The target is PqqD from an unclassified Rhodospirillales bacterium, a small peptide chaperone in the biosynthesis of pyrroloquinoline quinone. The binder is a nanobody, numbered sequentially along its chain rather than by an antibody scheme.

Target sequence: MNPALSEDGILVLPPWVRLRFDPVRGRHVLLAPERVLFPCPTAVAILERLGEGRRFGDLVETLAAEFDAPREVIARDVRAMMEDLLAQDFLTLRPSETVDG

Starting nanobody: QVQLQESGGGLVQAGGSLRLSCAASGNISSSNPRGWYRQAPGKERELVASIGFFGMTDYADSVKGRFTISRDNAKNTVYLQMNSLKPEDTAVYYCAAPKNPAFDLVYEDDEDYAYWGQGTQVTVSS

Folding the sequences together gives this model.
Amino acid sequence: MNPALSEDGILVLPPWVRLRFDPVRGRHVLLAPERVLFPCPTAVAILERLGEGRRFGDLVETLAAEFDAPREVIARDVRAMMEDLLAQDFLTLRPSETVDG
Amino acid sequence: QVQLQESGGGLVQAGGSLRLSCAASGNISSSNPRGWYRQAPGKERELVASIGFFGMTDYADSVKGRFTISRDNAKNTVYLQMNSLKPEDTAVYYCAAPKNPAFDLVYEDDEDYAYWGQGTQVTVSS
């Protein structure tokens, strides 16, 4: 287990998880096998920025620029949310060993 | 195991103010979203206010400008400051926190997906 999401961790949605807009509710839904979840607006903003993979540190810098909050607060809150999604398999880390070895 | 403990409800005259508190204990980060819901007799439970990551807040249209949600991270406590109260605000107010912090409290009616407090009564008299 990687107990802490490092600055260099690359976050990506697994291919079986989809973020979709629900026009009836006017909100996004996170679709996975046998599960439908309603991400909060912050989670939607983060998940939309992941693309084919996004480095945690870069994500934090982007969000710190967009929100009126210190980087340390942004990093702490994003880490908590992303680690929870990782633990529940709604998110995955792209293997850093692909890059390092 | 997470427990949410509400306090601060009561009887107040119209135009008055109340401040509700929701203290969290157990394994829940002070950064995790919290929300206040209310249910009046014969009505469905509705979201009143929520506070999430980065301090992002959301309010029901019926309370905007009158209610303010805030957070004290050191005490793992959220507050609902209710000003200019109306008889229509009379309800049982519930504190809730999603079990998955990425969840939107607006859609977290199911007890399997959220922690709920026991509720506190707010009664606004004319």

The site has a helical face, where the target's T42, I46, I74, V78 and M81, together with loop residue F67, offer a largely nonpolar surface beside the acidic D77 and D84. Next to it runs an extended stretch from L37 to C40, with R27 on a nearby strand. The nanobody's CDR2 loop meets the helices, and its CDR3 reaches along the extended stretch.

All structures and verdicts on binding here come from computation, not experiment. Each candidate is built from, and compared with, the working design, meaning the best one so far. Every change is in the binder.

## Candidate 1: D104T

The binder's D104, in CDR3, forms a salt bridge with the target's R27, makes a backbone-to-backbone hydrogen bond with F38, and rests against F38 and C40. Threonine here is expected to hurt, and the starting design stays. The complex cannot be modelled reliably, plausibly because a neutral side chain leaves R27 without its charged partner.

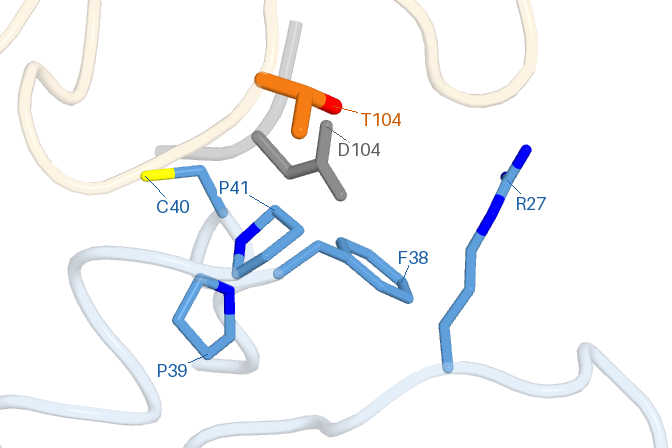
D104T near the target's R27, F38 and C40, with the old side chain gray, the new one orange and target residues blue. The close-ups each come from a single predicted structure, whose polar contacts are dashed; the text goes by what most predictions agree on, which may be fewer bonds.

## Candidate 2: F103V, V106L

In CDR3, F103 lies against the target's L37, while V106 only grazes R27. The pair ranks higher and becomes the working design. Both new side chains keep the old contacts. Elsewhere, the binder's F53 gains the target's A80 and F54 gains M81, while S31 loses a hydrogen bond to R76. The binder may settle differently against the helices, but neither change can be credited alone.

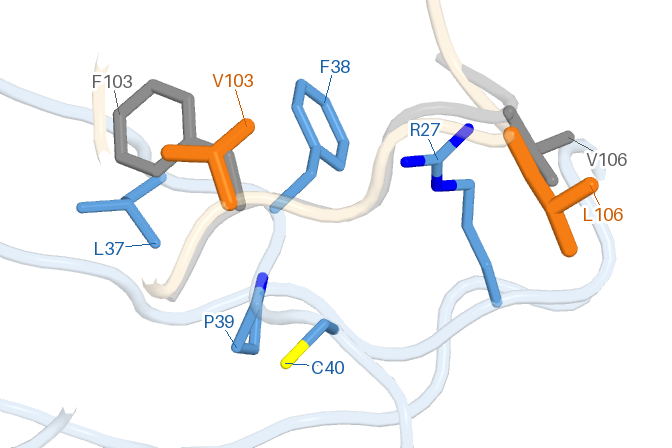
F103V and V106L near the target's L37 and R27.

## Candidate 3: D104V

D104 still holds the target's R27, the F38 backbone and C40. With valine, predicted affinity falls and no dependable binding geometry emerges. Polar threonine and nonpolar valine fare alike, which points to the missing charge, although their shared branched shape could also strain the loop.

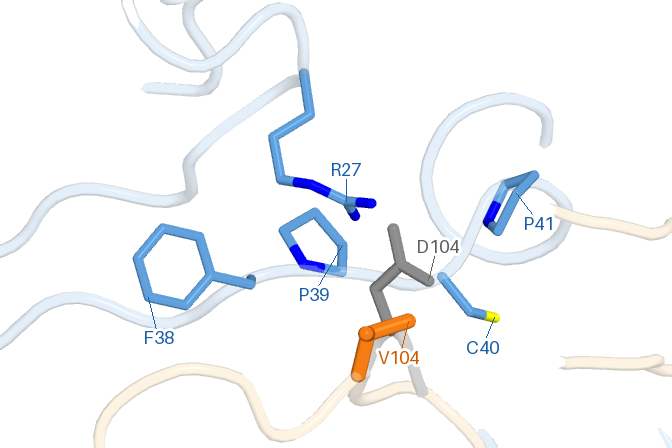
D104V beside the target's R27, F38 and C40.

## Candidate 4: Y107E

Y107, further along CDR3, leans on the target's R25, R27 and F38. Glutamate ranks about level, so the working design stands. E107 keeps touching R27 and F38, loses R25 and forms a salt bridge with R27. A second acid may add little when D104 already pairs with that arginine.

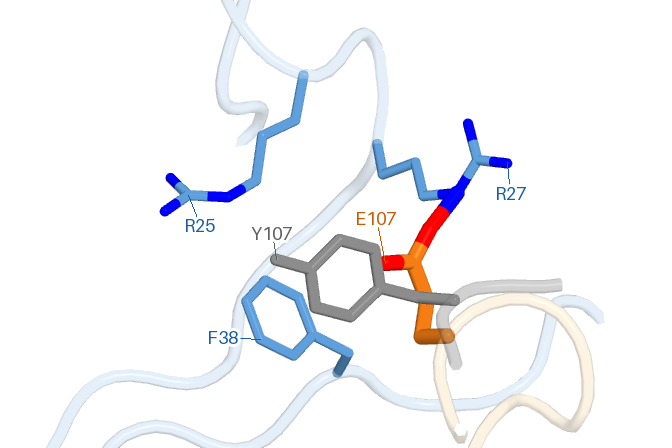
Y107E with the target's R25, R27 and F38.

## Candidate 5: Y107S

This change removes the same ring from the target's R25, R27 and F38. Predicted affinity holds steady, and serine is not adopted. S107 scarcely reaches R27, while contacts elsewhere come and go. The tyrosine's packing apparently contributes little.

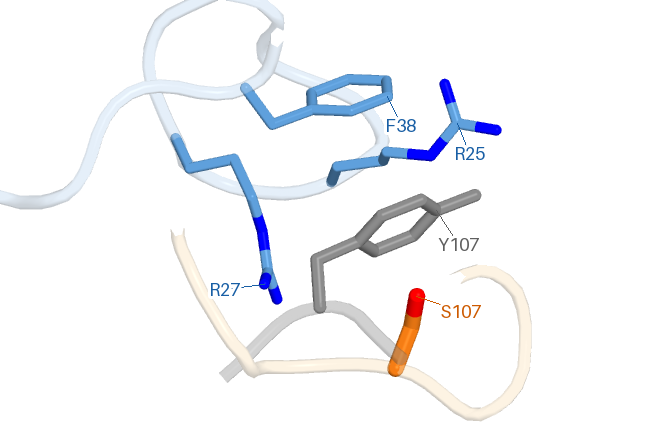
Y107S with the target's R25, R27 and F38.

## Candidate 6: F53L, M56I, D58S, L106V

In CDR2, F53 covers the target's T42, D77, A80 and M81, M56 touches F67, and D58 has no lasting contact. L106, which brushes R27, reverts to valine. This candidate ranks far higher and takes over as the working design.

L53 now sits on the target's T42 and A43, and I56 on T42 and F67, while S58 and V106 make no consistent contact. The binder's F54 gains I46 but loses M81, which P101 picks up. Trimming the neighbouring ring may let F54 seat better among the nonpolar residues, though no single change is isolated.

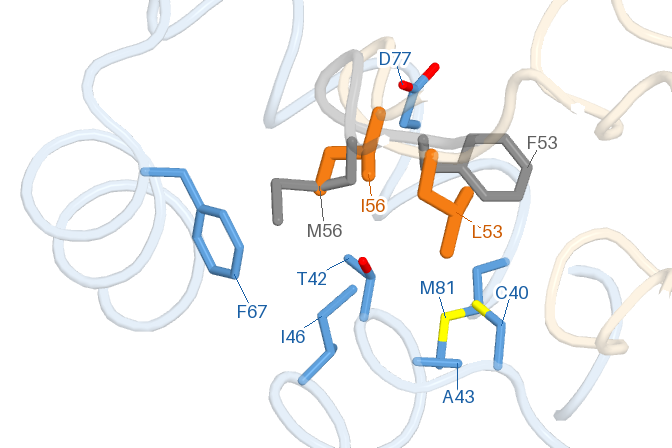
F53L and M56I among the target's T42, A43, F67, D77 and M81.

## Candidate 7: F54L, G55T, Y107L, Y113I

F54 nestles among the target's T42, I46, F67, I74, D77 and V78, and its backbone hydrogen-bonds to D77. G55 skims D77, Y107 touches R27, and Y113 just reaches V36. Predicted affinity falls sharply. L54 keeps the hydrogen bond but no longer packs against I46, D77 or V78. T55 makes only glancing contact, and L107 and I113 nothing stable. An underfilled pocket at 54 is a likely contributor.

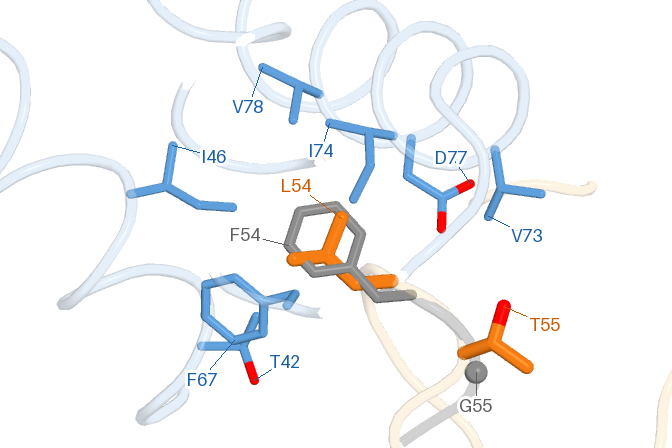
F54L and G55T near the target's I46, F67, I74, D77 and V78.

## Candidate 8: S31I, F54I, D104F, Y107S

S31, in CDR1, hydrogen-bonds to the target's D77. F54 fills its pocket, D104 pairs with R27, and Y107 rests on that arginine. Together the changes are expected to hurt badly, and the binder's placement becomes uncertain. A hydroxyl, a buried ring and a salt bridge all go at once, so the blame cannot be divided.

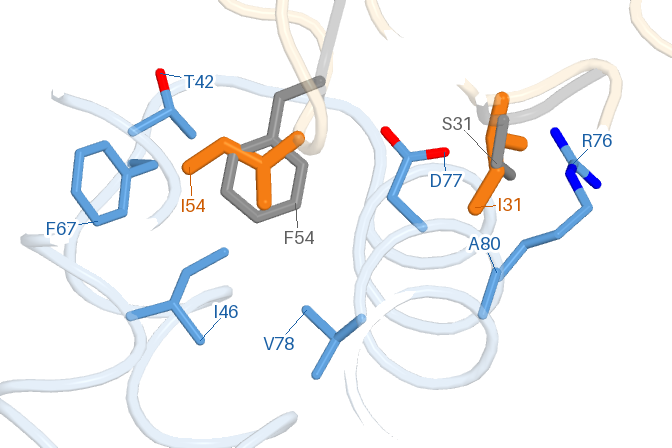
F54I and S31I near the target's F67, R76, D77 and V78.

## Candidate 9: A102V, Y107D

A102, in CDR3, touches the target's M81 and shares a backbone hydrogen bond with C40, while Y107 contacts R27. The candidate ranks lower. V102 keeps those interactions and adds L37, A43 and L85, and D107 hardly meets R27. However, D104 loses its backbone bond to the target's F38. Extra bulk may push the loop out of line, a cost that more packing does not necessarily repay.

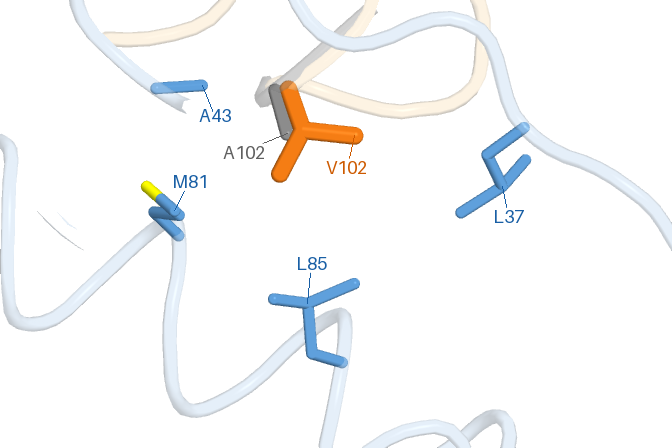
A102V among the target's L37, A43, M81 and L85.

## Candidate 10: L53S, D104I

L53 lies on the target's T42 and A43, and D104 engages R27, F38 and C40. Predicted affinity drops steeply. The binder shifts, with I104 only skimming F38 to C40. S53 finds a hydrogen bond to the target's D77, but F54 loses its own. The new bond seems a poor trade for the lost packing and salt bridge.

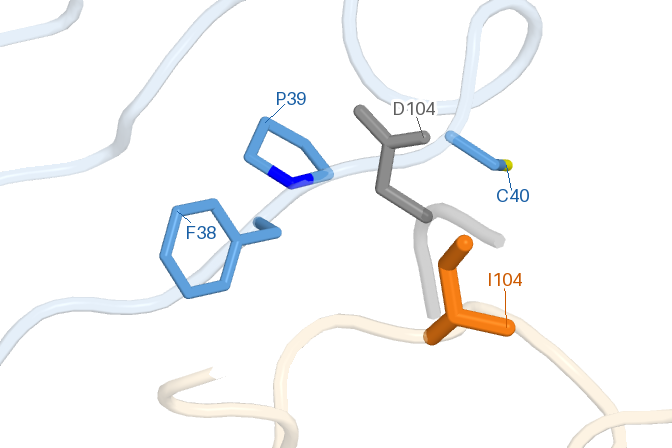
D104I near the target's F38, P39 and C40, with the old binder laid onto the new pose.

## Candidate 11: L53R, D104W

The same positions change, again giving up leucine against the target's T42 and A43 and aspartate against R27. This version ranks much lower, with no trustworthy model of the complex. Tryptophan cannot form the salt bridge, and either large side chain could crowd the interface.

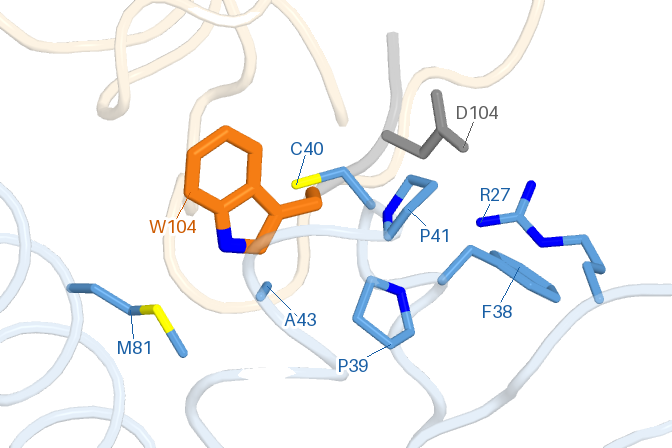
D104W near the target's R27, F38 and C40, with the variant laid onto the earlier design's pose.

## Candidate 12: N100Y, Y107G

N100, in CDR3, sits against the target's D84, and Y107 against R27. Predicted affinity is essentially unchanged, so the working design remains. Y100 reaches the target's L37 and Q88 instead, while G107 is almost out of contact. Unless the effects cancel, position 100 tolerates a large neutral ring.

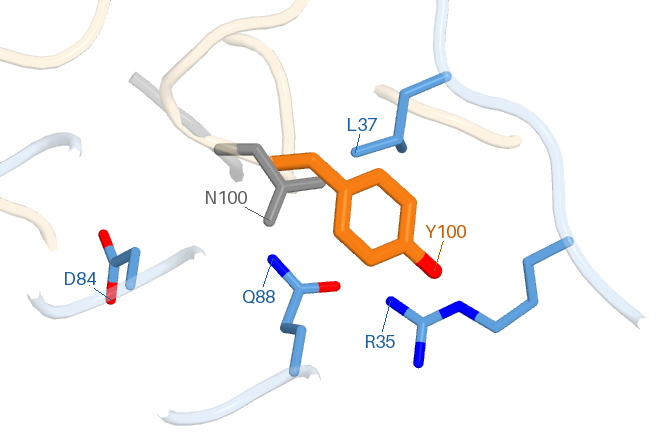
N100Y near the target's L37, D84 and Q88.

## Candidate 13: L53M, F54L, A102G, Y107W

L53 and F54 cover the target's helical face, A102 bonds to the C40 backbone, and Y107 touches R27. The set is expected to hurt. The binder adopts a different pose: M53 meets the target's D77, L54 retains only T42, F67 and I74, G102 bonds to the M81 backbone instead, and W107 finds no steady partner. Weaker anchoring in both loops may allow the move.

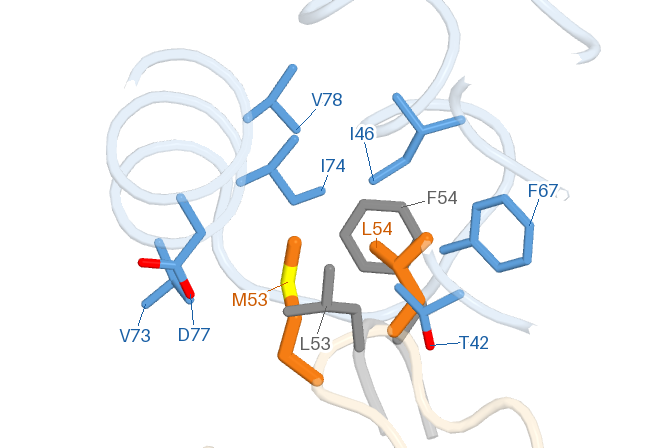
F54L and L53M near the target's T42, F67, I74 and D77, with the old binder laid onto the new pose.

## Candidate 14: F54T, A102M

F54 occupies the pocket lined by the target's F67, I74 and V78, and A102 tucks against M81. The result ranks far lower, and its binding mode is unresolved. Threonine probably leaves the pocket hollow, while methionine may overfill the space at 102.

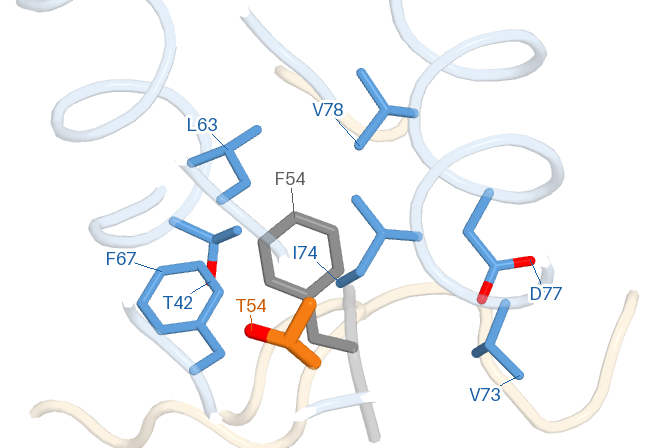
F54T near the target's T42, F67, I74 and V78.

## Candidate 15: N100E

This lone change replaces the neutral asparagine beside the target's D84. It is expected to hurt greatly, and no convincing complex forms. Repulsion between the new carboxylate and D84 is the simplest explanation.

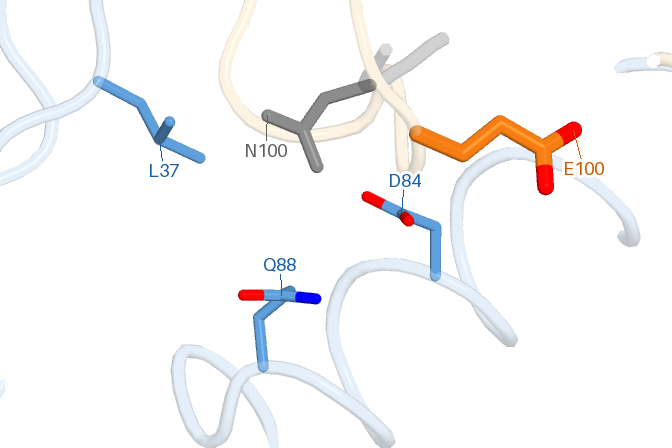
N100E near the target's D84 and Q88, with the variant laid onto the earlier design's pose.

## Candidate 16: S29Q, I56N, D104F, Y107G

S29 grazes the target's A80, I56 contacts T42 and F67, and both D104 and Y107 meet R27. Predicted affinity plunges, leaving the binder without a well-defined position. Losing D104 fits the earlier pattern, and a polar asparagine may suit F67 poorly.

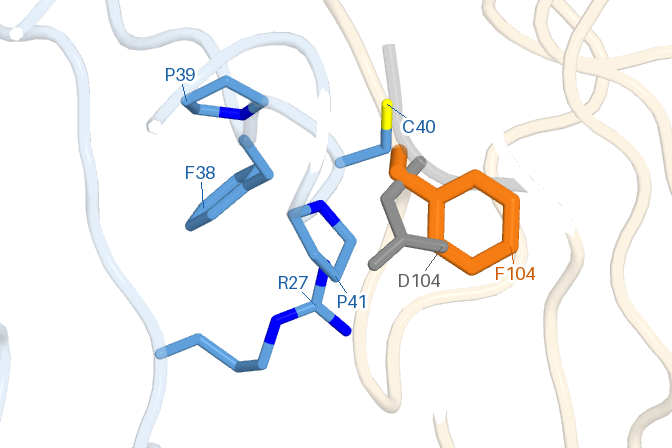
D104F beside the target's R27, F38 and C40.

## Candidate 17: F54S, N100K

F54 is buried against the target's helices, and N100 adjoins D84. The pair ranks much lower and cannot be placed with confidence. Lysine might in principle attract D84, but serine would leave the nonpolar pocket nearly empty, so this says little about lysine alone.

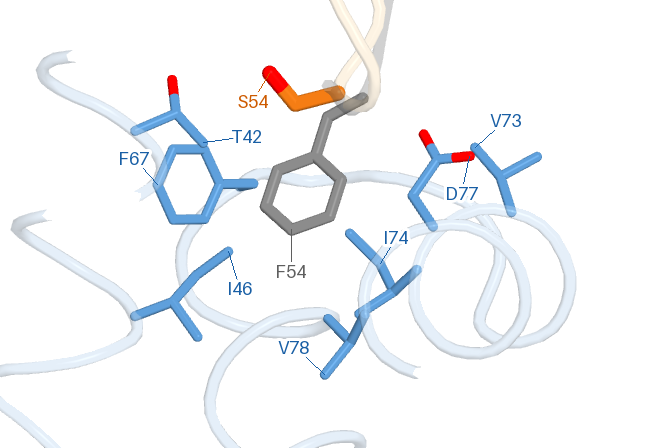
F54S near the target's F67, I74 and V78, with the variant laid onto the earlier design's pose.

## Candidate 18: G55R, N100E

G55 lightly touches the target's D77, and N100 rests on D84. Again predicted affinity falls a long way, with no reliable pose. N100E did as much alone, so arginine offers no evident rescue, and its own effect is unknown.

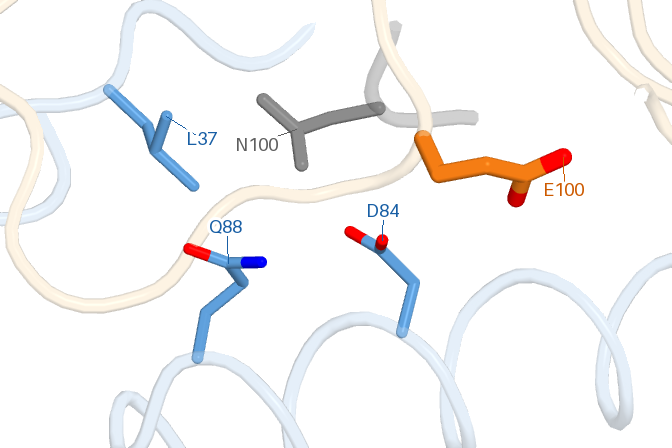
N100E near the target's D84 and Q88, with the variant laid onto the earlier design's pose.

## Candidate 19: N100G

Here the side chain touching the target's D84 is removed altogether. Predicted affinity rises sharply, and this becomes the working design. G100 barely meets D84, and the binder's Y113 gains packing against the target's F38. The contacts alone hardly explain so large a gain. Since tyrosine seemed tolerated, backbone freedom may matter more than small size, letting CDR3 settle into place.

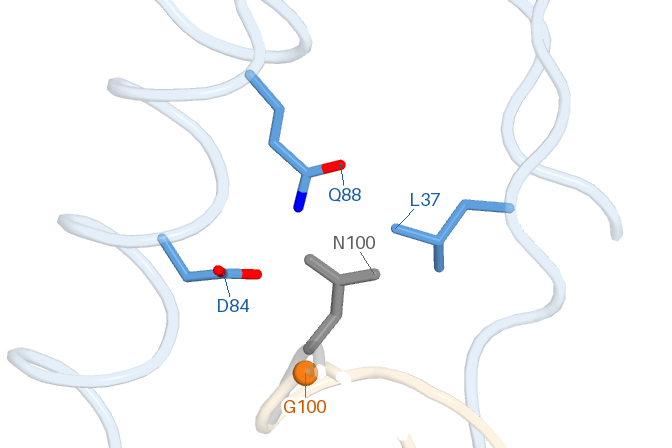
N100G near the target's L37, D84 and Q88.

## What this target wants

Candidate 19 is the best design overall. It carries F53L, M56I, D58S, N100G and F103V, ranks far higher than the start, and has a confidently predicted interface.

Final nanobody: QVQLQESGGGLVQAGGSLRLSCAASGNISSSNPRGWYRQAPGKERELVASIGLFGITSYADSVKGRFTISRDNAKNTVYLQMNSLKPEDTAVYYCAAPKGPAVDLVYEDDEDYAYWGQGTQVTVSS

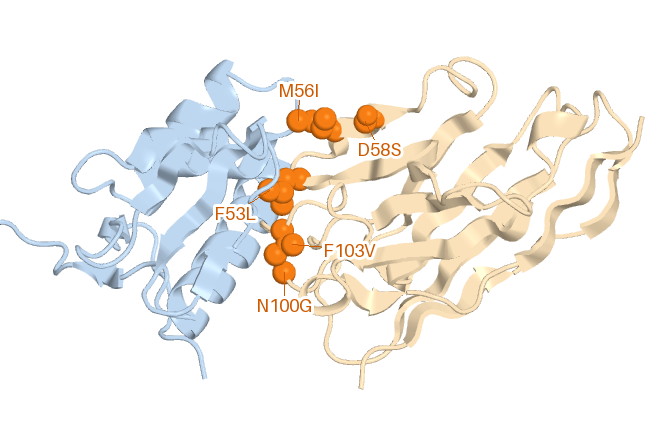
The final complex, with the target pale blue, the binder pale orange and side chains that differ from the start as orange spheres.

The predictions favor two anchors on the binder. One is phenylalanine at 54, filling the pocket formed by the target's T42, I46, F67, I74 and V78. Every candidate with a smaller residue there ranks lower, although each carries other changes. The second is aspartate at 104, paired with the target's R27, where even lone neutral replacements are expected to hurt.

Around these, the models favor moderate nonpolar side chains at 53, 56 and 103, alanine at 102 and glycine at 100. That arrangement keeps the binder's 102 and 104 bonded to the backbone of the target's C40 and F38. The target's D77 is met by the binder's S31, the F54 backbone and framework residue R71.

Position 107 appears to have little influence. The predictions argue against shrinking F54, removing the charge at 104, placing an acid beside the target's D84 and, more tentatively, adding bulk at 102.